The target is a BetI-type transcriptional repressor C-terminal domain-containing protein from Kibdelosporangium phytohabitans.

Target sequence: MMVFAFRQLGESTGERIRRVPFRAPVLGTLRRVADELLPLDEQRAVEVRVYYAFAAKAATTPGFAEILIEQDRGFQEILRSVFQAAEEAGEMPPGRDHAALARMLSSVIDGVSLALLAQPRNTDIVAGLDAALALISSCGSGT

Starting minibinder sequence: SSPEEEELRRAIEIARKALKRAREAEREGASEDERRKLRRDAAVAVQAAVFKLYQSGISLEEARRIIREEAS

This is the structural model for those sequences.
């Protein structure tokens, strides 16, 4: 069944993310987490294709949306946890909206993933992710 | 027993020691540079331990609670 296979995929992806090394600089962990989600090899490209095929079905099938919402909640918790640690480590100023930053980063990762599926050999697409991470890391006052 | 369990035990001990050193430096009035370094070391060690607990199947919320209790 498609739902069962998709849940198994989410658990496998989550396990890889949990094994990502966590060390200073803390914000460097975000790039390593993103690498586990991007279609950077054949296996991950298959996983990304399955994910977005399921997401497309969820747009017209309410029961599928609940599974995506659950996985999204889990991923947002991971990102917020990393941002909290970065703040405590002095890599980010206090007062940043971690929930908004987590939403922004996950949206960038989704866009980069979709672009890489269409153009798997276009390395410029990955540079966009690096630029976004640099902006997230340093953006505060912006003056 | 398992290598994963030994890594978890080590991560918790490192976090506990880092928190203790940071608190002692604050209490004893160490230099601002030293206090800042020790706070950073503690934050990194704590989050590494949190992720190791998370890898063992514990939620991130519960993992942070456990580490806070181990440090008090």
């Amino acid at each position: 069944m498609m739902v069962f296979a998709f849940r198994q995929l989410g658990e496998s992806t989550g396990e890889r993310i949990r094994r990502v090394p966590f060390r200073a600089p803390v914000l460097g962990t975000l790039r390593r987490v993103a690498d586990e989600l991007l279609p950077l090899d054949e296996q991950r490209a298959v996983e990304v294709r399955v994910y977005y095929a399921f997401a497309a079905k969820a747009a017209t099938t309410p029961g599928f949306a609940e599974i995506l919402i659950e996985q999204d909640r889990g991923f947002q918790e991971i990102l917020r946890s990393v941002f909290q640690a970065a703040e405590e480590a002095g890599e980010m100023p206090p007062g940043r909206d971690h929930a908004a930053l987590a939403r922004m980063l996950s949206s960038v990762i989704d866009g980069v993933s979709l672009a890489l599926l269409a153009q798997p050999r276009n390395t410029d697409i990955v540079a966009g992710l690096d630029a976004a991470l640099a902006l997230i890391s340093s953006c505060g006052s912006g003056t | 027993s398992s290598p994963e369990e030994e890594e978890l035990r080590r991560a918790i001990e490192i976090a506990r020691k880092a928190l203790k050193r940071a608190r002692e430096a604050e209490r004893e009035g160490a230099s601002e540079d030293e206090r800042r370094k020790l706070r950073r070391d503690a934050a990194v060690a704590v989050q590494a331990a949190v992720f190791k607990l998370y890898q063992s199947g514990i939620s991130l919320e519960e993992a942070r609670r456990i580490i806070r209790e181990e440090a008090s």

Every structure and every effect on binding described here is predicted by computation, not measured.

## Round 1: Y54->F

The swap Y54->F, in the binder's second helix, decreases predicted affinity. Tyrosine here rests against the target's R18 and I78, whereas the phenylalanine variant cannot be placed on the target with confidence. Only the hydroxyl is removed, which suggests that the polar tip of the ring matters, although no hydrogen bond is seen that would explain why. The starting sequence remains the working design.

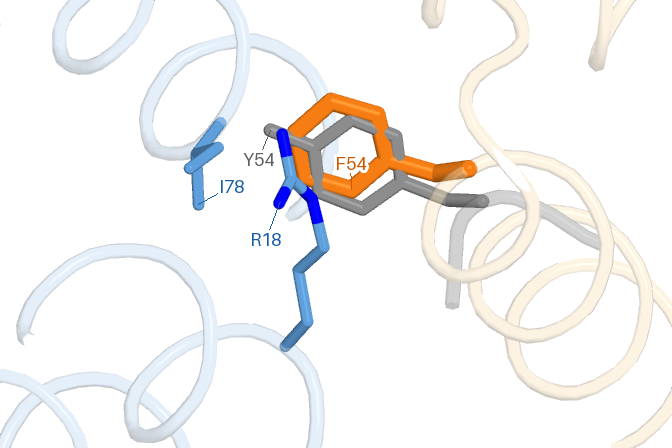
Y54->F beside the target's R18 and I78, with the old side chain in gray, the new one in orange and target residues in blue. Dashes in these pictures mark polar contacts in a single prediction; a bond that most other predictions lack is treated as absent in the text.

## Round 2: E61->K

With E61->K, in the binder's third helix, computed binding goes up. Neither glutamate nor lysine keeps a lasting hold on the target, so direct contacts do not explain the gain. One possibility is that reversing the charge suits the acidic E77 and E88 on the target's binding surface, acting at a distance. K61 enters the working design.

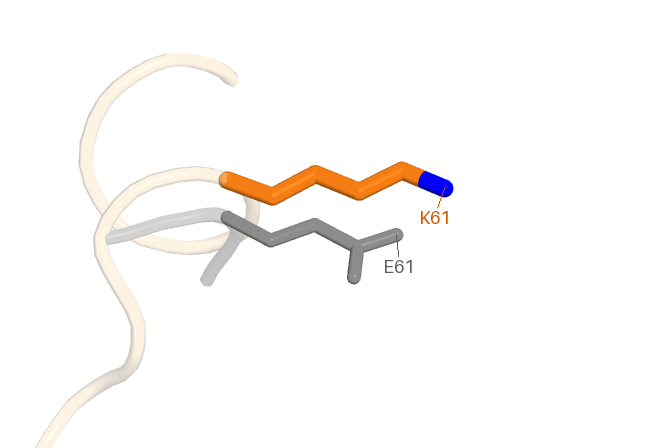
E61->K, with no target residue near enough to be drawn.

## Round 3: Q47->F

Q47->F, in the second helix, comes out far behind in the prediction. The glutamine lies against the target's F22 and A85 and forms a hydrogen bond with its S81, so it serves both nonpolar and polar neighbors. Phenylalanine cannot make that bond, and the variant has no dependable binding pose. The lost amide is a likely cause, perhaps compounded by the bulk of the ring. Q47 stays.

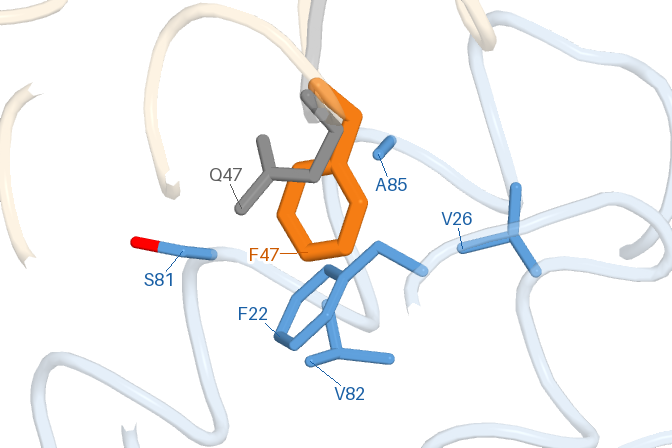
Q47->F among the target's F22, V26, S81, V82 and A85.

## Round 4: Q47->M

Predicted affinity decreases sharply with Q47->M. Methionine is flexible and close to glutamine in size, and could in principle cover the target's F22 and A85, yet the modelled complex is again uncertain. Bulk alone therefore seems a poor explanation at this position. What both replacements lack is the amide that bonds to the target's S81, and the working design keeps it.

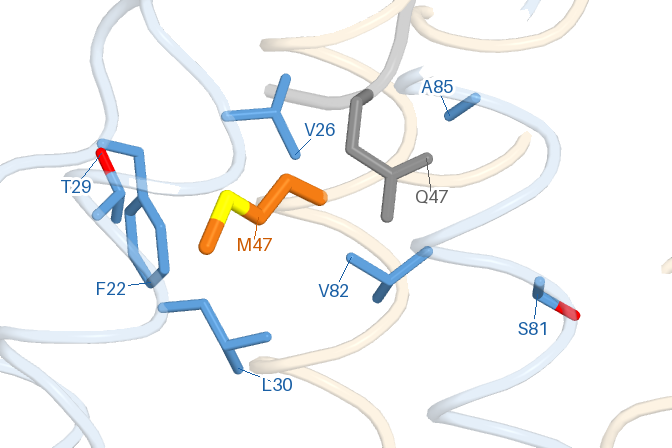
Q47->M with nearby target residues, including F22, S81, V82 and A85.

## Round 5: V44->S

The swap V44->S, one turn earlier in the same helix, is expected to hurt greatly. Valine sits against R23 and A24 in a target loop, and with serine no convincing arrangement of the two proteins emerges. A branched hydrocarbon can cover this loop without needing a hydrogen-bond partner. Serine is smaller and prefers to stay hydrated, so it probably makes a poor cover. V44 is retained.

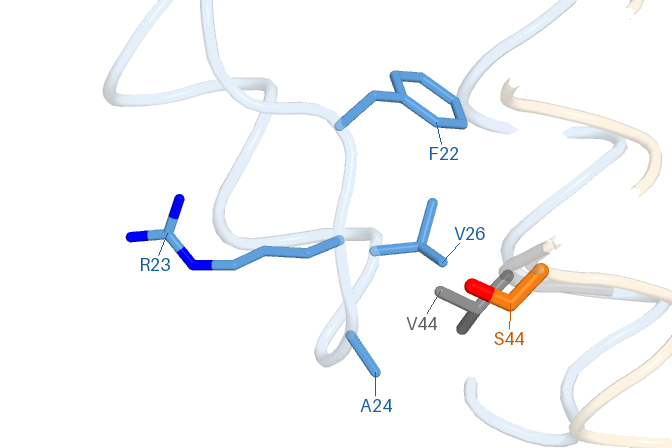
V44->S next to the target's F22, R23, A24 and V26.

## Round 6: Y54->L

Computed binding goes down with Y54->L. Leucine preserves the contact with the target's I78 but gives up the one with R18. The binder's third helix also sits differently: L60 trades the target's I78 for S81, and R64 loses its hydrogen bond to that serine. A shorter, purely nonpolar side chain apparently does only part of tyrosine's job, and the effects reach beyond the swapped position. The swap is dropped.

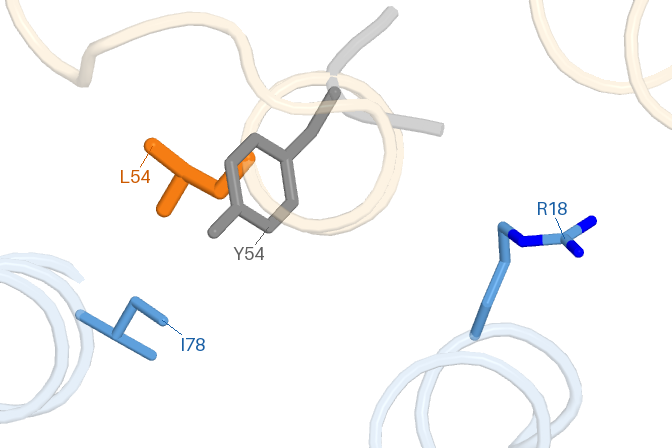
Y54->L facing the target's R18 and I78.

## Round 7: Y54->D

For Y54->D, predicted affinity decreases steeply. An acid might seem a natural partner for the target's R18, but the variant finds no reliable pose. Aspartate is much shorter than tyrosine and would put a charge by the target's hydrophobic I78. This may be why it fares worse than phenylalanine or leucine, which at least offer a nonpolar surface. The working design is unchanged.

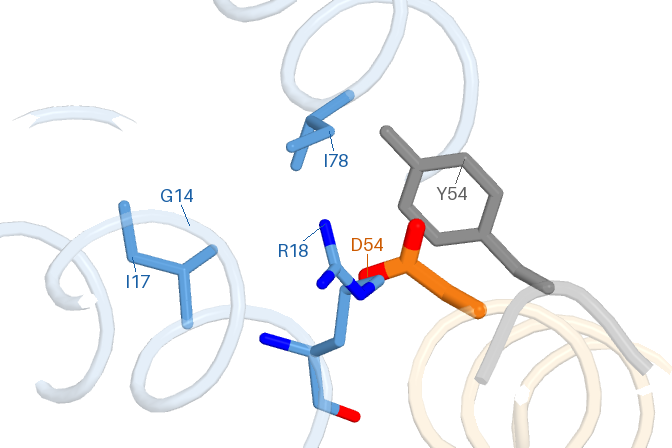
Y54->D laid onto the earlier design's pose, near the target's G14, I17, R18 and I78.

## Round 8: Q47->A

Q47->A is expected to hurt badly. Alanine favors a helix and is unlikely to crowd anything, but it cannot bond to the target's S81 and offers little surface to F22 and A85. The variant's position on the target is left unresolved. Since small and large replacements alike do poorly, glutamine appears to make a specific contribution, and it is kept.

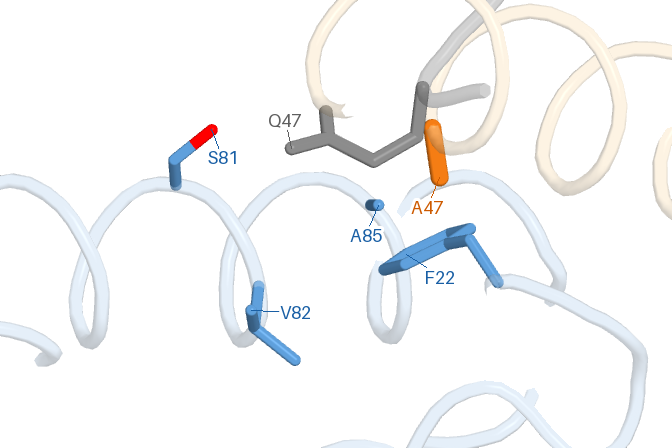
Q47->A superimposed on the earlier design's pose, with the target's F22, S81, V82 and A85.

## Round 9: F51->R

The prediction puts F51->R, in the second helix, far behind the working design. Phenylalanine nestles against the target's F22 and I78, joining a loop residue and a helix residue in one hydrophobic cluster. With arginine there is no trustworthy pose. Its charged end would be costly to strip of water in such a place, and the target's nearby R18 could repel it. F51 remains.

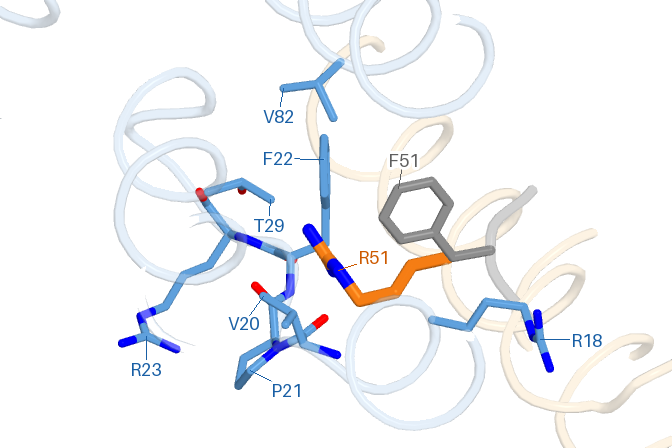
F51->R overlaid on the earlier design's pose, among target residues including R18, F22, R23 and V82.

## Round 10: Y54->P

Y54->P lowers predicted affinity. Proline has no long side chain to span the target's R18 and I78, and it lacks the backbone NH that normally helps hold a helix together. The variant does not settle convincingly on the target, so lost contact and helix distortion cannot be told apart. Tyrosine stays in the working design.

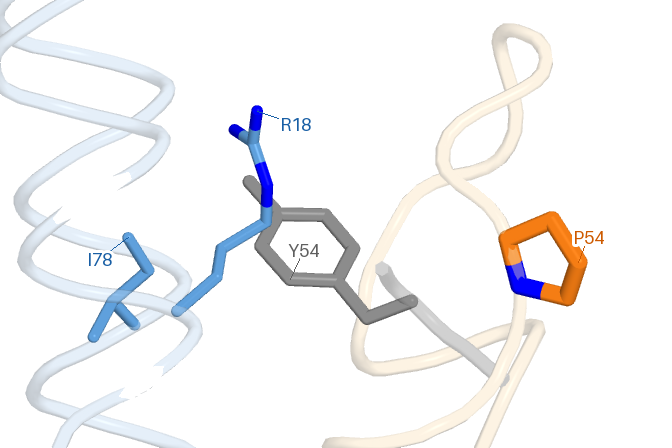
Y54->P placed on the earlier design's pose, opposite the target's R18 and I78.

## Round 11: Q47->K

With Q47->K, computed binding goes down by a wide margin, and the swap is set aside. Lysine can donate hydrogen bonds, yet no firm pose replaces the one in which glutamine meets the target's F22, S81 and A85. Polarity alone is evidently not enough. The site seems to favor a neutral amide of the right length, able to bond to the serine while lying against nonpolar groups.

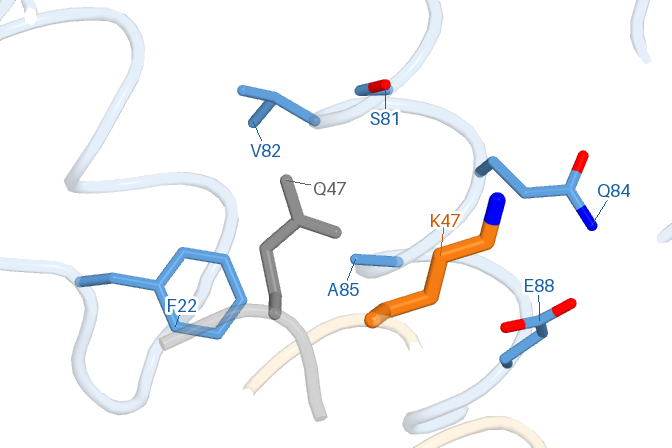
Q47->K surrounded by the target's F22, S81, V82, Q84, A85 and E88.

## Round 12: A43->K

A43->K, in the second helix, brings a large decrease in predicted affinity. Alanine fits against E88 and A89 on a target helix. Lysine could in principle pair with that glutamate, but the model cannot dock the variant with any assurance. The two helices probably approach too closely here to admit a long side chain, whatever its charge. A43 is kept.

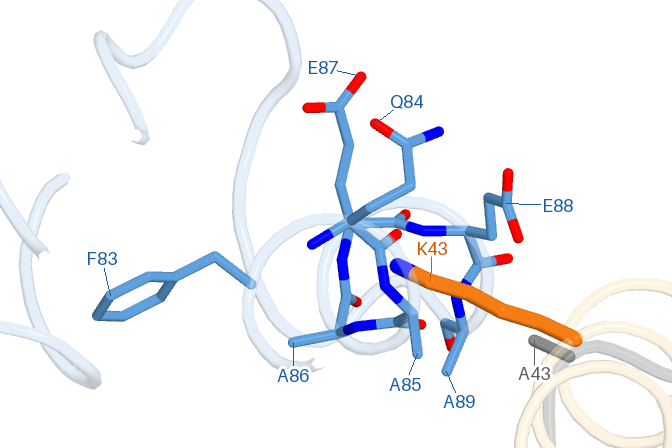
A43->K laid onto the earlier design's pose, alongside the target's stretch from F83 to A89.

## Round 13: R64->K

The swap R64->K, in the third helix, is expected to hurt. Arginine makes a hydrogen bond to the target's S81 and a salt bridge with its E88. Lysine conserves the charge, but the resulting pose is doubtful. Arginine's broad guanidinium group can engage partners in several directions, which lysine's shorter reach and single amino group may not reproduce. The working design holds on to R64.

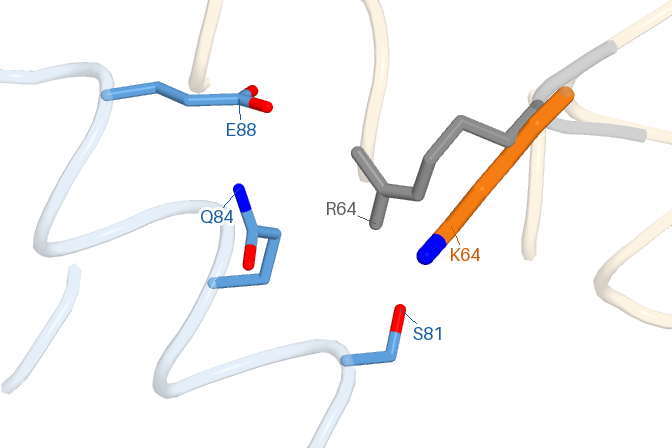
R64->K near the target's S81, Q84 and E88.

## Round 14: R40->H

R40->H, toward the start of the second helix, comes out behind in the prediction. Arginine only grazes the target's A89, whereas histidine lies against A24, A89 and E91. Elsewhere, however, the binder's R64 loses its hydrogen bond to the target's S81. The added contact at the edge may come at the price of a poorer fit nearer the center, so touching more of the target need not be an advantage. R40 stays.

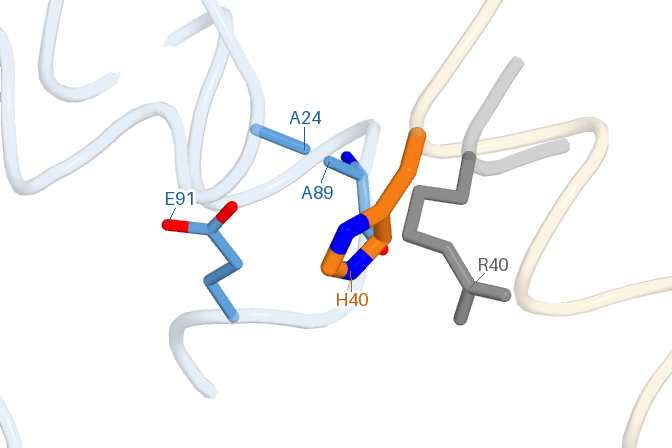
R40->H with the target's A24, A89 and E91.

## Round 15: A48->Q

Predicted affinity increases with A48->Q, in the second helix. Alanine scarcely reaches the target's F22, while glutamine rests against that residue and forms a hydrogen bond to its backbone. The binder's L60 also gains contact with the target's S81. Loops often leave backbone groups free to accept a partner, and glutamine appears to have the length and polarity to use one here. Q48 joins K61 in the working design.

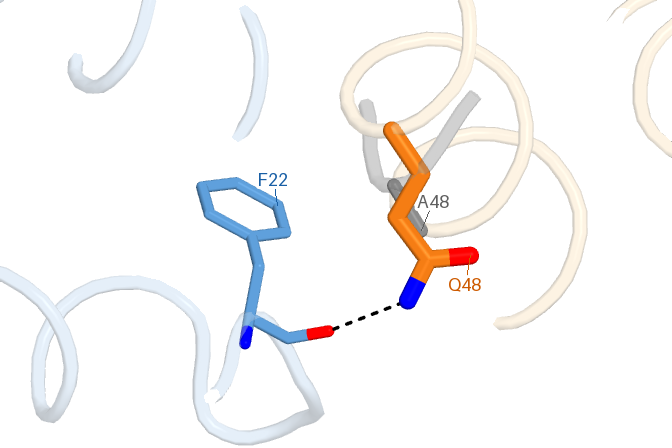
A48->Q beside the target's F22.

## Round 16: Q55->E

Computed binding goes up markedly with Q55->E, late in the second helix. Both side chains lie against the target's R18, so the contacts look much the same before and after. The swap largely preserves shape while adding a negative charge next to an arginine. Electrostatic attraction is therefore a plausible source of the gain, although no salt bridge is identified. E55 is carried forward with Q48 and K61.

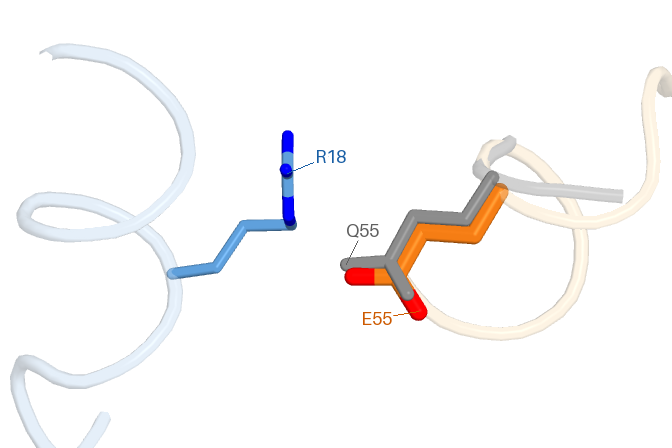
Q55->E next to the target's R18.

## Round 17: L60->P

L60->P, at the start of the third helix, leaves predicted affinity about level. Leucine touches the target's E77, I78 and S81, and proline keeps E77 and S81. The binder's Q47 gains packing against S81, while E55 loses contact with the target's R18 and R64 loses its hydrogen bond to S81. These changes do not readily explain an even result, though proline is often tolerated in a helix's first turn. With no clear gain, L60 remains.

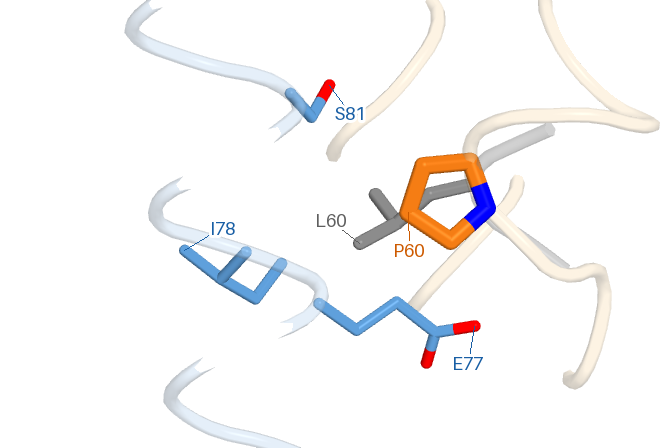
L60->P opposite the target's E77, I78 and S81.

## Round 18: F51->S

The swap F51->S is expected to hurt severely. In the working design, the phenylalanine ring is in contact with the target's F22, I78 and V82. Serine would leave most of that space empty, and the variant has no well-defined place on the target. Together with the arginine result, this suggests that the patch needs a large nonpolar partner. F51 is preserved.

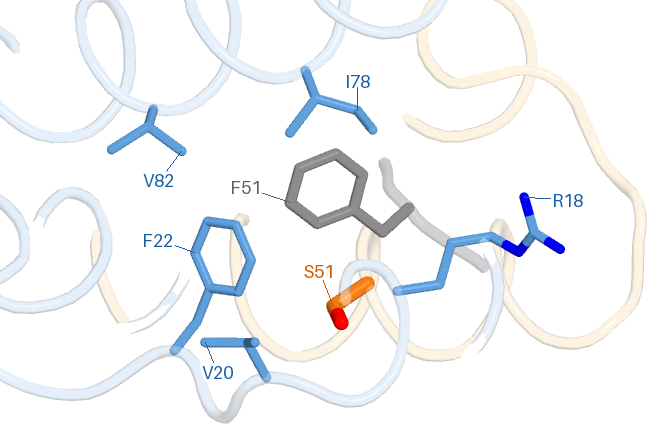
F51->S among the target's R18, V20, F22, I78 and V82.

## Round 19: Q47->M

Q47->M, now made in a design that carries Q48 and E55, comes out far behind in the prediction. As in round 4, glutamine's contacts with the target's F22 and A85 and its hydrogen bond to S81 give way to an uncertain pose. The gains at neighboring positions do not appear to make that amide dispensable, and Q47 stays.

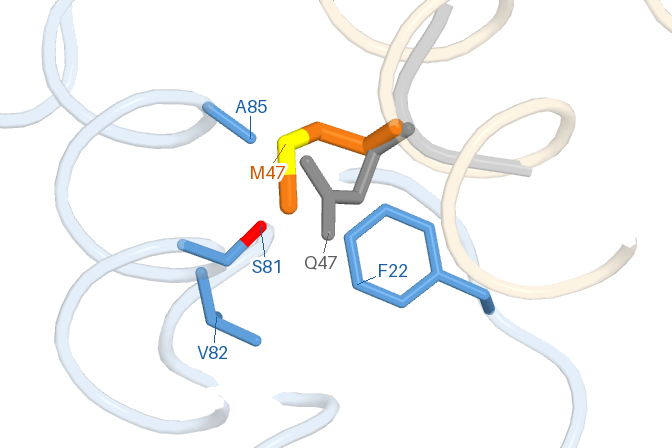
Q47->M superimposed on the earlier design's pose, near the target's F22, S81, V82 and A85.

## The resulting design

The best design overall is the working design from round 16, which carries A48->Q/Q55->E/E61->K. It comes out far ahead of the starting sequence in the prediction, and its interface is modelled with confidence.

Final sequence: SSPEEEELRRAIEIARKALKRAREAEREGASEDERRKLRRDAAVAVQQAVFKLYESGISLKEARRIIREEAS

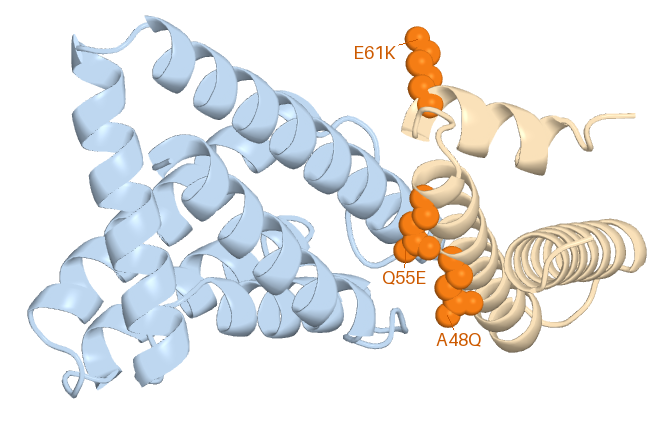
The whole final complex, with the target in pale blue, the binder in pale orange and the side chains that differ from the start as orange spheres.

## What this target wants from a binder

The predictions favor a binder helix that runs between the target's F22 to A24 loop and the helix bearing I78 to A89. On the binder, position 51 calls for a large hydrophobe, with phenylalanine meeting the target's F22, I78 and V82. Position 47 favors glutamine, whose amide bonds to the target's S81. Valine at 44 covers the loop, and a small alanine at 43 allows a close approach to the target's E88 and A89. Tyrosine at 54, against the target's I78 in the final model, outperforms every replacement tried.

Around this center, predicted binding benefits from glutamine at 48, which reaches the backbone of the target's F22, and especially from glutamate at 55, beside the target's R18. On the binder's third helix, arginine at 64 is preferred to lysine and engages the target's S81, Q84 and E88. The binder's R68 also forms a salt bridge with E88, though it is not tested by a swap. Lysine is favored over glutamate at 61 without any steady contact, and position 60 accepts either leucine or proline.

The predictions argue against serine at binder positions 44 and 51, charged residues at 47 and 51, aspartate at 54, a long side chain at 43 and histidine at 40. They also discourage swaps that look conservative but remove a particular polar group, such as the amide of Q47, the hydroxyl of Y54 or the guanidinium of R64.